The target is a flavin reductase family protein from Actinomycetota. The site is a largely hydrophobic face of its β-strands, bordered by loops and a helix, and the binder is a helical miniprotein of 63 residues. All structures and binding effects described here are computed estimates that only experiments could confirm.

Target sequence: MVTADAQAPHSADGWPPPWEPVPLREPNGTGRRTLRDAMARFATGITVLTTGGECHHGMTANAFSSVSLEPPMVLCCVARSAAMHEAIMSARSFAVSVLGADQERLARYFADRGRPRGIAQFEGVGWTPGPHTGAPLLVGALAWLECALAEVYHGGDHSIFLGEVLEARCSSNQQALLFFGGGYHQVMSGGR

Starting binder: SNLSAGERQALFVGFVRIMMEMKKRGVSEEKREAVNEKLEEGLKDDSLSAAEILEAVLELAQS

The two are predicted to dock like this:
């Protein structure tokens, strides 16, 4: 009996080695999308992306990630059909408010397609203009970032906005609002 | 593409890191655009995993 299954991942030019896919055996019909479904259960935080200047806009997003600490870079992914896409392109900057557990209503509001346009969006919302961007920084968030738009890449029906972080601040609040399974959840206060 | 939101995000982080490294090394804008086109091609192919797409992107970036 012979089995042949050796793999030798490597990078010759100093690039990180690629993740080598292991062929997955399809399970029975109930589990054939198990890997895809498992990755969809990757819980995320929730942010609100904002722009200031002539194009005040806010949009709830979870497609946000750190890219680098030096230089300090983040990315966000925005559908090309979304009003936020034009707003970021026009402002050439954006801010990020990382929402706390008690901010689910704010997350739902900035996801609602029926919300007002422009600065009127922020009436009844606690915010202060960011000193670098003028973008609204939402009161009560866990953290805030202000970003200059560094690059725009094409990612299918989304653009990938690479932002250089101009300033970041954290609050003492550490109870995050989570998005998981298509819904909002809160971190349980079960640790210290 | 047939990727979950989490798979798409991981793919895009890996892609952006490749693009940043190419720019740091002085790779031409033309080649950087070709690498972004490779990502786009991969996203249109529903048979590819995120890992397969990223591997194709990296291979082109290194060629």
């Amino acid at each position: 009996m012979v089995t042949a299954d050796a793999q030798a991942p490597h990078s010759a030019d100093g690039w990180p080695p690629p993740w080598e896919p292991v062929p997955l055996r399809e399970p029975n019909g109930t589990g054939r999308r198990t890997l895809r479904d498992a990755m969809a259960r990757f819980a995320t935080g929730i942010t609100v992306l904002t722009t200031g200047g002539e194009c005040h806009h806010g949009m709830t997003a979870n497609a946000f990630s750190s890219v680098s600490l030096e230089p300090p870079m983040v990315l966000c992914c925005v559908a090309r059909s979304a009003a936020m896409h034009e707003a970021i392109m026009s402002a050439r900057s954006f801010a990020v408010s990382v929402l706390g557990a008690d901010q689910e209503r704010l997350a739902r509001y900035f996801a609602d397609r029926g919300r007002p346009r422009g600065i009127a969006q922020f009436e009844g919302v606690g915010w202060t203009p960011g000193p670098h961007t003028g973008a609204p920084l939402l009161v009560g968030a866990l953290a805030w970032l202000e970003c200059a738009l560094a690059e725009v890449y094409h990612g299918g029906d989304h653009s990938i906005f690479l932002g250089e972080v101009l300033e970041a601040r954290c609050s003492s609040n550490q109870q995050a609002l989570l998005f998981f399974g298509g819904g909002y959840h809160q971190v349980m206060s079960g640790g210290r | 593409s047939n990727l979950s939101a989490g798979e798409r995000q991981a793919l895009f982080v890996g892609f952006v890191r490749i693009m940043m490294e190419m720019k740091k090394r002085g790779v031409s804008e033309e080649k950087r655009e070709a690498v972004n086109e490779k990502l786009e091609e991969g996203l249109k192919d529903d048979s590819l995993s995120a890992a397969e797409i990223l591997e194709a992107v990296l291979e082109l970036a290194q060629s």

In the starting model, the binder's first helix lay across the strands, with Phe12, Val13, Phe15, Val16, Met19 and Met20 facing the target. Its second helix ran beside target residues His154 to Gly156. Each variant carried mutations in the binder and was compared with the parent sequence, the best design up to that point.

## Variant 1

Isoleucine 18 went to threonine, arginine 25 to glutamine and leucine 43 to phenylalanine. Only Leu43 had a steady target contact, against Gly155. The combination was predicted to diminish binding, and no reliable pose emerged. A phenyl ring may be too bulky against that stretch of backbone, though the other mutations could have contributed.

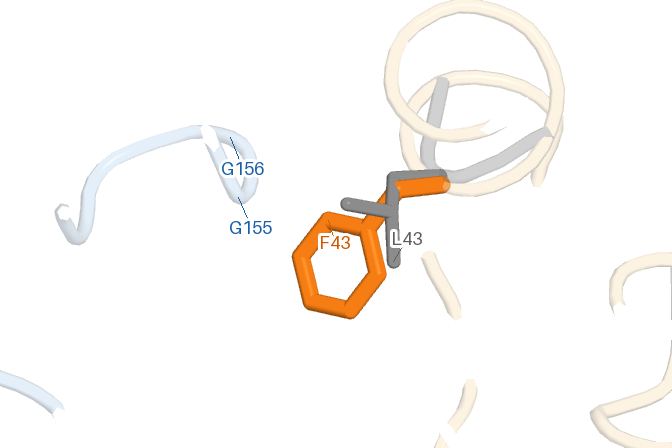
Leucine 43 to phenylalanine near target Gly155 and Gly156, overlaid on the parent's pose, with the old side chain gray, the new one orange and target residues blue. Here and below, any dashes link polar atoms that lie close in one sampled model; the text goes by what most predictions agree on, which may be fewer bonds.

## Variant 2

This variant changed glutamine 9 to serine and isoleucine 18 to alanine. Gln9 had rested on target Ala63 and hydrogen-bonded to the Phe64 backbone, while Ile18 had no lasting partner. Predicted binding diminished, and the binder's placement became uncertain. Serine may be too short to cover that surface, but it was not tested alone.

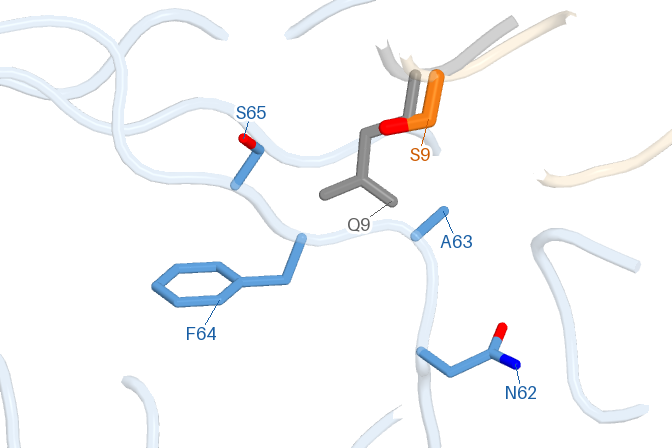
Glutamine 9 to serine, with target Asn62, Ala63, Phe64 and Ser65.

## Variant 3

The sole mutation was leucine 48 to alanine, in a binder loop without steady target contact. Binding was predicted to stay about the same. Alanine also stayed clear of the target, suggesting that the larger side chain added little. The parent sequence was retained.

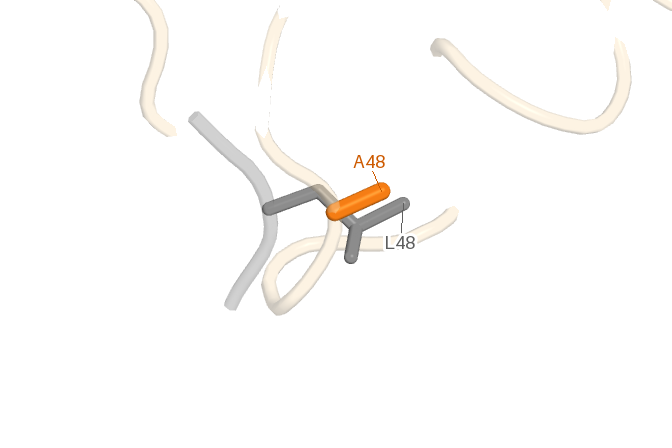
Leucine 48 to alanine, with no target residue near enough to draw.

## Variant 4

In the second helix, glutamate 40 became threonine. The glutamate had leaned on target His154 and hydrogen-bonded to the Gly156 backbone. The mutation was predicted to boost binding, and this variant became the parent sequence. Threonine only grazed His154 and lacked the hydrogen bond, so the contacts did not explain the gain. Removing a flexible, charged side chain from the edge of the interface may have helped.

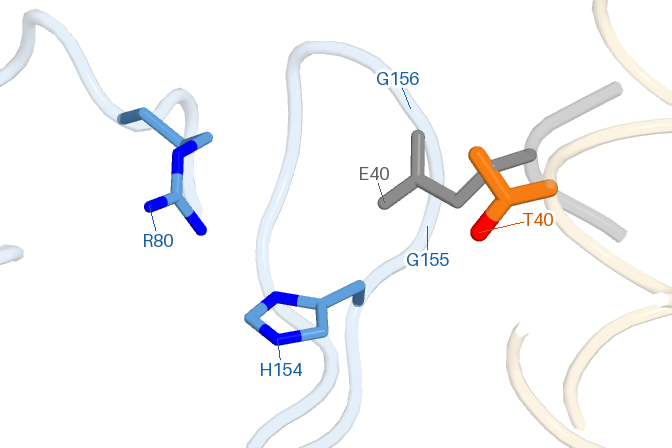
Glutamate 40 to threonine, with target Arg80, His154, Gly155 and Gly156.

## Variant 5

The first helix received phenylalanine 12 to methionine, methionine 20 to valine and lysine 23 to tyrosine. On the target, Phe12 had touched Cys77, Gly155 and Ile160, Met20 had reached Met73 and Leu162, and Lys23 had formed a salt bridge with Glu151. Together these were predicted to diminish binding sharply, leaving no dependable pose. Losing a ring, a long hydrophobic side chain and a charge at once probably removed too much support.

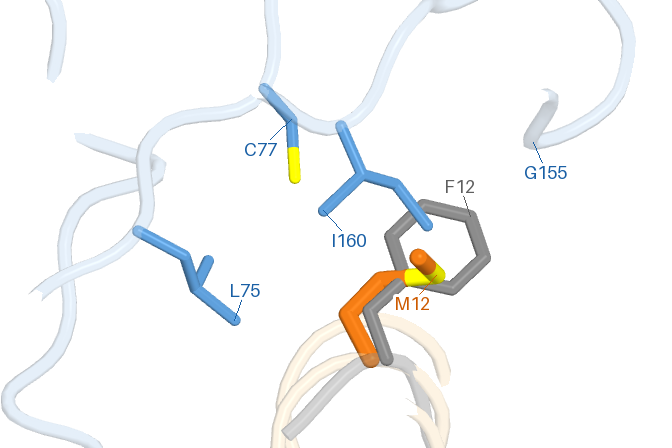
Phenylalanine 12 to methionine, overlaid on the parent's pose, with target Leu75, Cys77, Gly155 and Ile160.

## Variant 6

Glutamate 7, which had brushed Leu35 and Met39 on the target's helix, was changed to leucine. This was predicted to diminish binding. Leu7 settled against Met39, but the pose shifted, bringing binder Asn2 onto target Met59 and binder Leu3 onto target Thr60 and Ala61. The added hydrophobic contact may have favored a poorer overall placement.

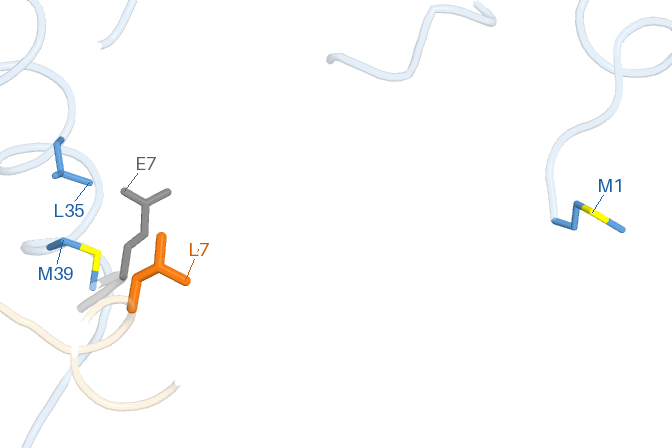
Glutamate 7 to leucine, with target Met1, Leu35 and Met39.

## Variant 7

Phenylalanine 15 to methionine was paired with leucine 43 to alanine. Phe15 had lain against target Tyr153 and Ile160, and Leu43 against Gly155. Computed binding diminished greatly, with no well-defined pose. Both mutations reduced hydrophobic bulk, which may have loosened both helices from this side of the site.

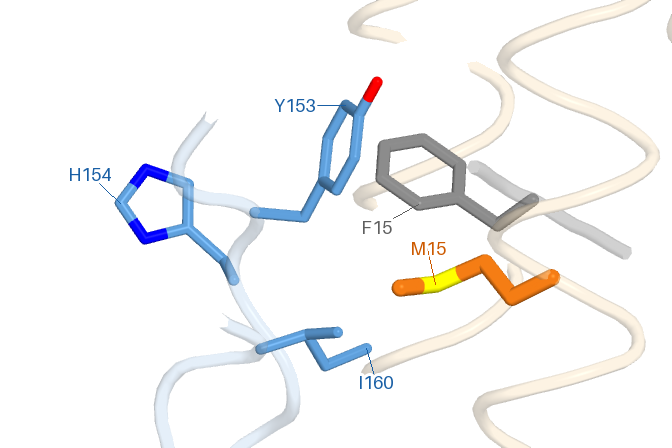
Phenylalanine 15 to methionine, with target Tyr153, His154 and Ile160.

## Variant 8

Here alanine 10 became lysine, phenylalanine 12 became glycine and leucine 39 became isoleucine. Ala10 had glanced off target Met1, and Leu39 off His154 and Ile160, whereas Phe12 sat firmly against Cys77, Gly155 and Ile160. The set was predicted to diminish binding severely, and the binder could not be placed reliably. Glycine was a plausible cause, since it both removes the ring and tends to destabilize helices.

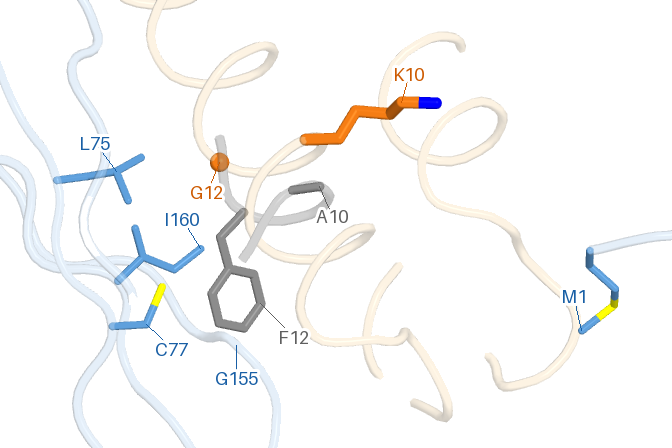
Phenylalanine 12 to glycine and alanine 10 to lysine, with target Met1, Leu75, Cys77, Gly155 and Ile160.

## Variant 9

Glycine 6 went to glutamine and asparagine 36 to tyrosine. Gly6 had scarcely reached target Met39, and Asn36 had hydrogen-bonded to the His154 backbone. The pair was predicted to boost binding and was carried forward.

Gln6 packed against Met39, while Tyr36 kept the backbone bond and added contact with target Tyr153. The pose shifted, so that binder Arg8 packed against and hydrogen-bonded to target His158, and binder Val16 traded target Val67 for Ile160. Binder Gln9 lost its bond to the Phe64 backbone. Both larger side chains plausibly covered more surface, and glutamine suits a helix better than glycine, but neither mutation was isolated.

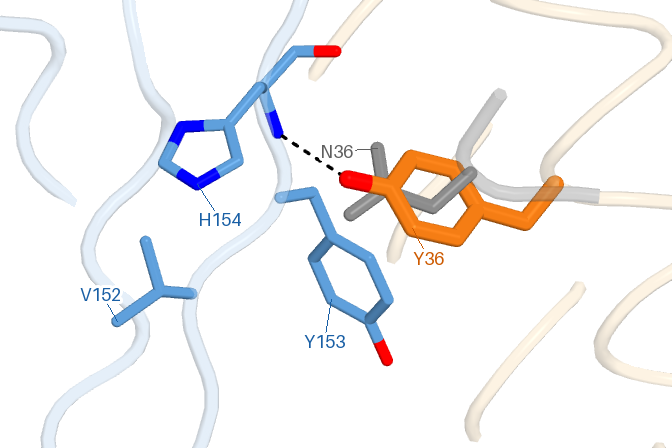
Asparagine 36 to tyrosine, with target Val152, Tyr153 and His154.

## Variant 10

The mutations were serine 4 to alanine, phenylalanine 12 to tyrosine and tyrosine 36 to glutamate. Ser4 had no steady partner, Phe12 touched target Cys77, Gly155 and Ile160, and Tyr36 engaged Tyr153 and the His154 backbone. The variant was predicted to diminish binding.

Ala4 reached target Arg36, Tyr12 kept the ring's contacts and hydrogen-bonded to the Gly155 backbone, and Glu36 retained its predecessor's partners. Elsewhere, binder Arg8 stopped packing on His158 and binder Val16 left Ile160. Those losses, or the cost of burying polar groups, may have outweighed the new bond.

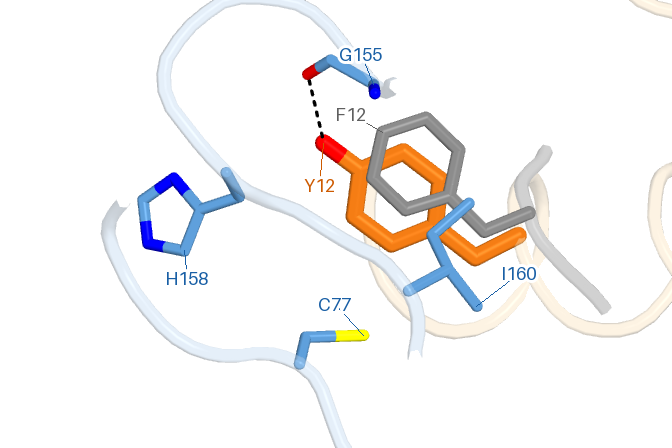
Phenylalanine 12 to tyrosine, with target Cys77, Gly155, His158 and Ile160.

## Variant 11

Serine 4 to glutamate accompanied phenylalanine 12 to leucine and phenylalanine 15 to arginine. Ser4 had been free of steady contact, while the rings shared target Ile160, with Phe12 also on Cys77 and Gly155 and Phe15 on Tyr153. Predicted binding diminished steeply, and no convincing pose remained. A smaller side chain and a charged one were probably poor substitutes on this hydrophobic patch.

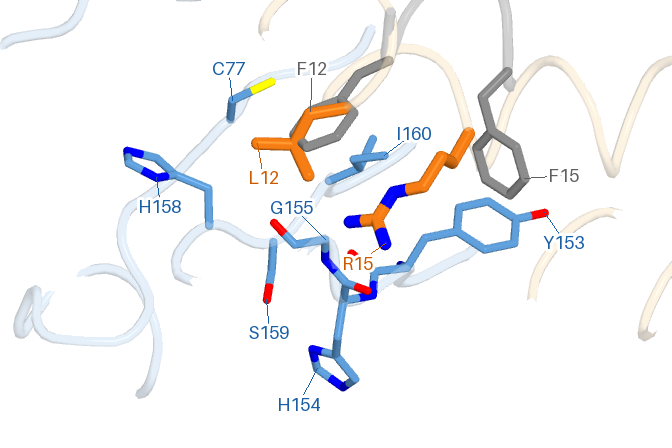
Phenylalanine 12 to leucine and phenylalanine 15 to arginine, overlaid on the parent's pose, with target Cys77, Tyr153 to Gly155 and His158 to Ile160.

## Variant 12

Glutamate 7 became histidine, lysine 23 became asparagine and alanine 51 became leucine. Glu7 had rested on target Leu35, Lys23 had only just reached Glu151, and Ala51, in the third helix, had no steady contact. These mutations were predicted to diminish binding greatly.

His7 met target Leu24, Leu51 grazed Pro18, and Asn23 had no lasting partner. The pose shifted, with binder Arg17 on target Pro16 and binder Glu21 on Trp15 and Pro16. The target's N-terminal stretch apparently offered poorer support, though the mutation responsible was unclear.

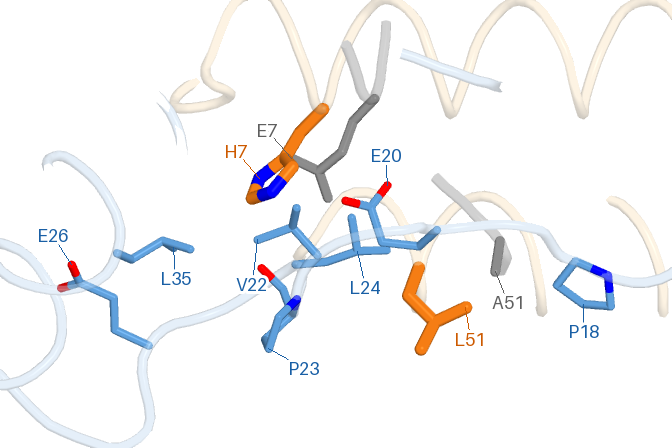
Glutamate 7 to histidine and alanine 51 to leucine, with target Pro18, Glu20, Val22, Pro23, Leu24, Glu26 and Leu35.

## Variant 13

This variant combined serine 4 to valine, glutamine 9 to tryptophan and methionine 19 to phenylalanine. Gln9 had touched target Ala63 and hydrogen-bonded to Ser65, Met19 had lain on Tyr153, and Ser4 had no steady contact. Modelled binding diminished drastically, without a trustworthy pose. Either rigid ring may have crowded a space that suited a flexible side chain.

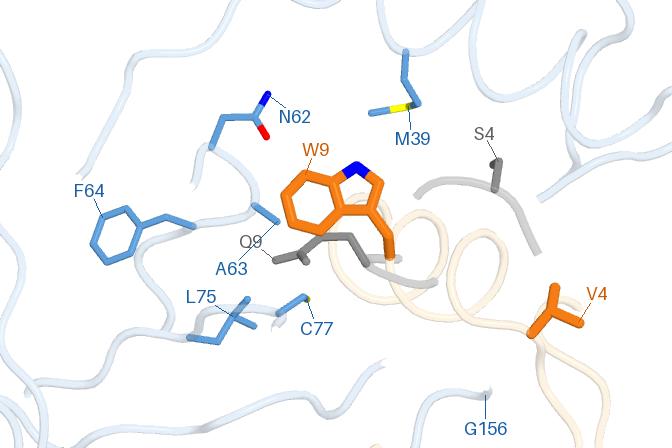
Glutamine 9 to tryptophan and serine 4 to valine, with target Met39, Asn62, Ala63, Phe64, Leu75, Cys77 and Gly156.

## Variant 14

Glutamate 7 went to phenylalanine, glutamine 9 to leucine and methionine 19 to phenylalanine. Their target partners had been Leu35 for Glu7, Ala63 and Ser65 for Gln9, and Tyr153 for Met19. The combination was predicted to diminish binding heavily, and the pose was unresolved. Phe19 was shared with the previous variant, making it a suspect, although a hydrophobic residue at position 7 had also been unfavorable alone.

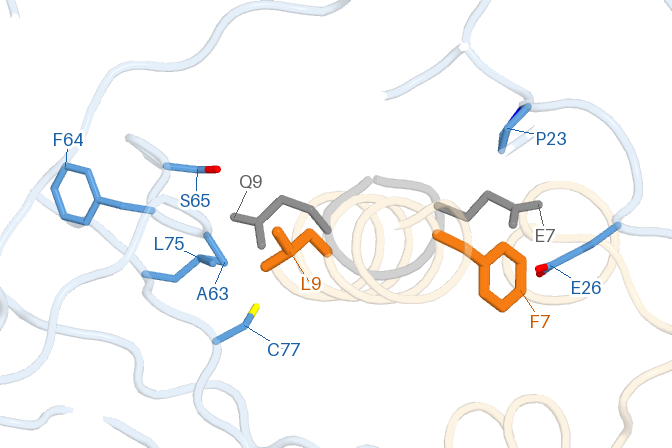
Glutamine 9 to leucine and glutamate 7 to phenylalanine, overlaid on the parent's pose, with target Pro23, Glu26, Ala63, Phe64, Ser65, Leu75 and Cys77.

## Variant 15

Asparagine 2 to glutamine joined phenylalanine 15 to leucine and leucine 43 to phenylalanine. Asn2 had skimmed target Arg32, Phe15 had covered Tyr153 and Ile160, and Leu43 had met Gly155. A large drop in binding was predicted, with no settled placement. As in variants 7 and 1, respectively, losing the ring at position 15 or adding one at 43 may have spoiled the fit.

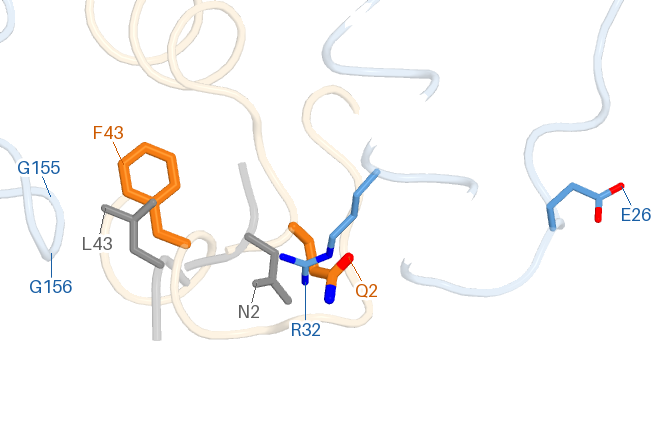
Asparagine 2 to glutamine and leucine 43 to phenylalanine, with target Glu26, Arg32, Gly155 and Gly156.

## Variant 16

The mutations were glutamine 9 to leucine, tyrosine 36 back to asparagine and leucine 48 to alanine. Gln9 had engaged target Ala63 and Ser65, Tyr36 had engaged Tyr153 and the His154 backbone, and Leu48 had no steady contact. This set was predicted to boost binding and became the parent sequence.

Leu9 packed across Ala63, Phe64 and Ser65, Asn36 kept the backbone bond and lay against His154, and Ala48 stayed clear. Binder Asn2 and the backbone of Asp46 gained contact with target Arg32, and binder Thr40 settled on His154. Binder Arg8 left His158, and Val16 left Ile160. Leucine's broader packing was a plausible but unisolated contributor, which suggested that the loss in variant 14 arose from the accompanying phenylalanines.

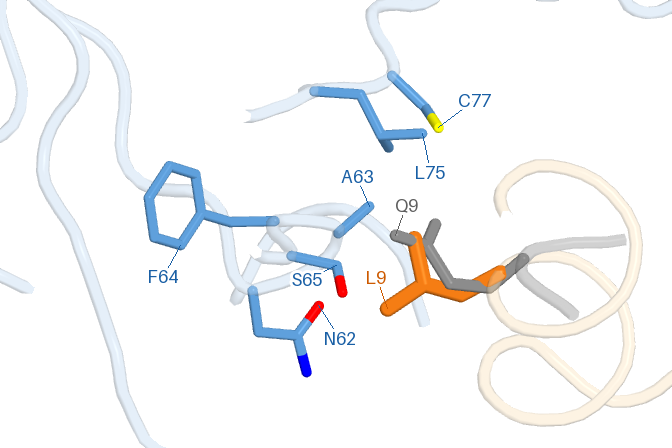
Glutamine 9 to leucine, with target Asn62, Ala63, Phe64, Ser65, Leu75 and Cys77.

## Variant 17

Glutamine 6 was changed to methionine. The glutamine had packed against target Met39 and Phe42 and hydrogen-bonded to the backbone of each. The mutation was predicted to diminish binding. Methionine kept the packing and reached Thr44 as well, but lacked the hydrogen bonds, so the amide probably mattered more than extra hydrophobic contact.

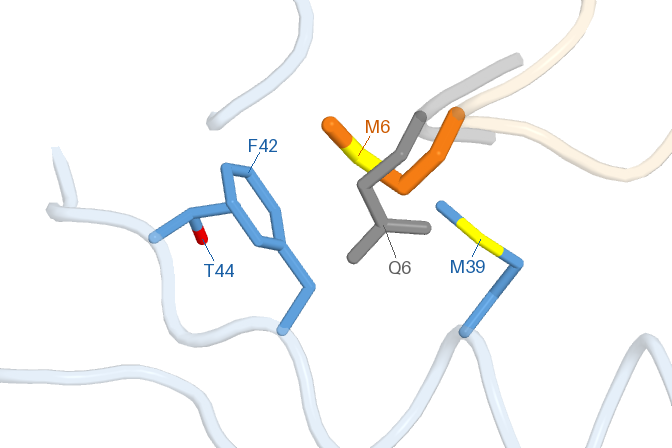
Glutamine 6 to methionine, with target Met39, Phe42 and Thr44.

## The resulting design

Variant 16 was the best overall, with a confidently modelled interface and far better predicted binding than the start. Its net mutations were glycine 6 to glutamine, glutamine 9 to leucine, glutamate 40 to threonine and leucine 48 to alanine.

Final binder: SNLSAQERLALFVGFVRIMMEMKKRGVSEEKREAVNEKLTEGLKDDSASAAEILEAVLELAQS

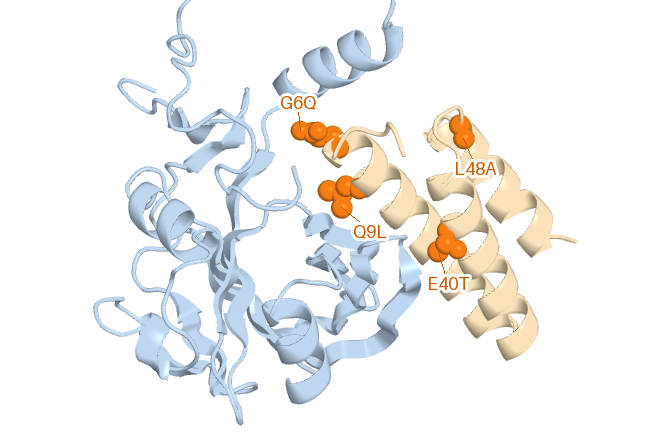
The whole final complex, with the target pale blue, the binder pale orange and side chains that differ from the start as orange spheres.

The predictions favored a hydrophobic first helix on the target's strands. Binder Phe12 and Phe15 flanked target Ile160, and every variant replacing either fared worse, though always alongside other mutations. Leucine suited position 9, over target Ala63 to Ser65. Binder Val13, Val16, Met19 and Met20 covered the patch formed by target Met73, Leu75, Tyr153 and Leu162.

Around that core, the models favored polar side chains: glutamine at 6 for the backbone of target Met39 and Phe42, glutamate at 7 beside Leu35, and threonine at 40 beside His154. The best design also kept binder Asn36 on the His154 backbone, Arg17 on the Val67 backbone, Lys23 paired with Glu151 and Leu43 against Gly155.

The predictions argued against hydrophobic replacements at binder positions 6 and 7. Less firmly, since these came in combinations, they disfavored serine or tryptophan at 9, phenylalanine at 19, and either phenylalanine or alanine at 43.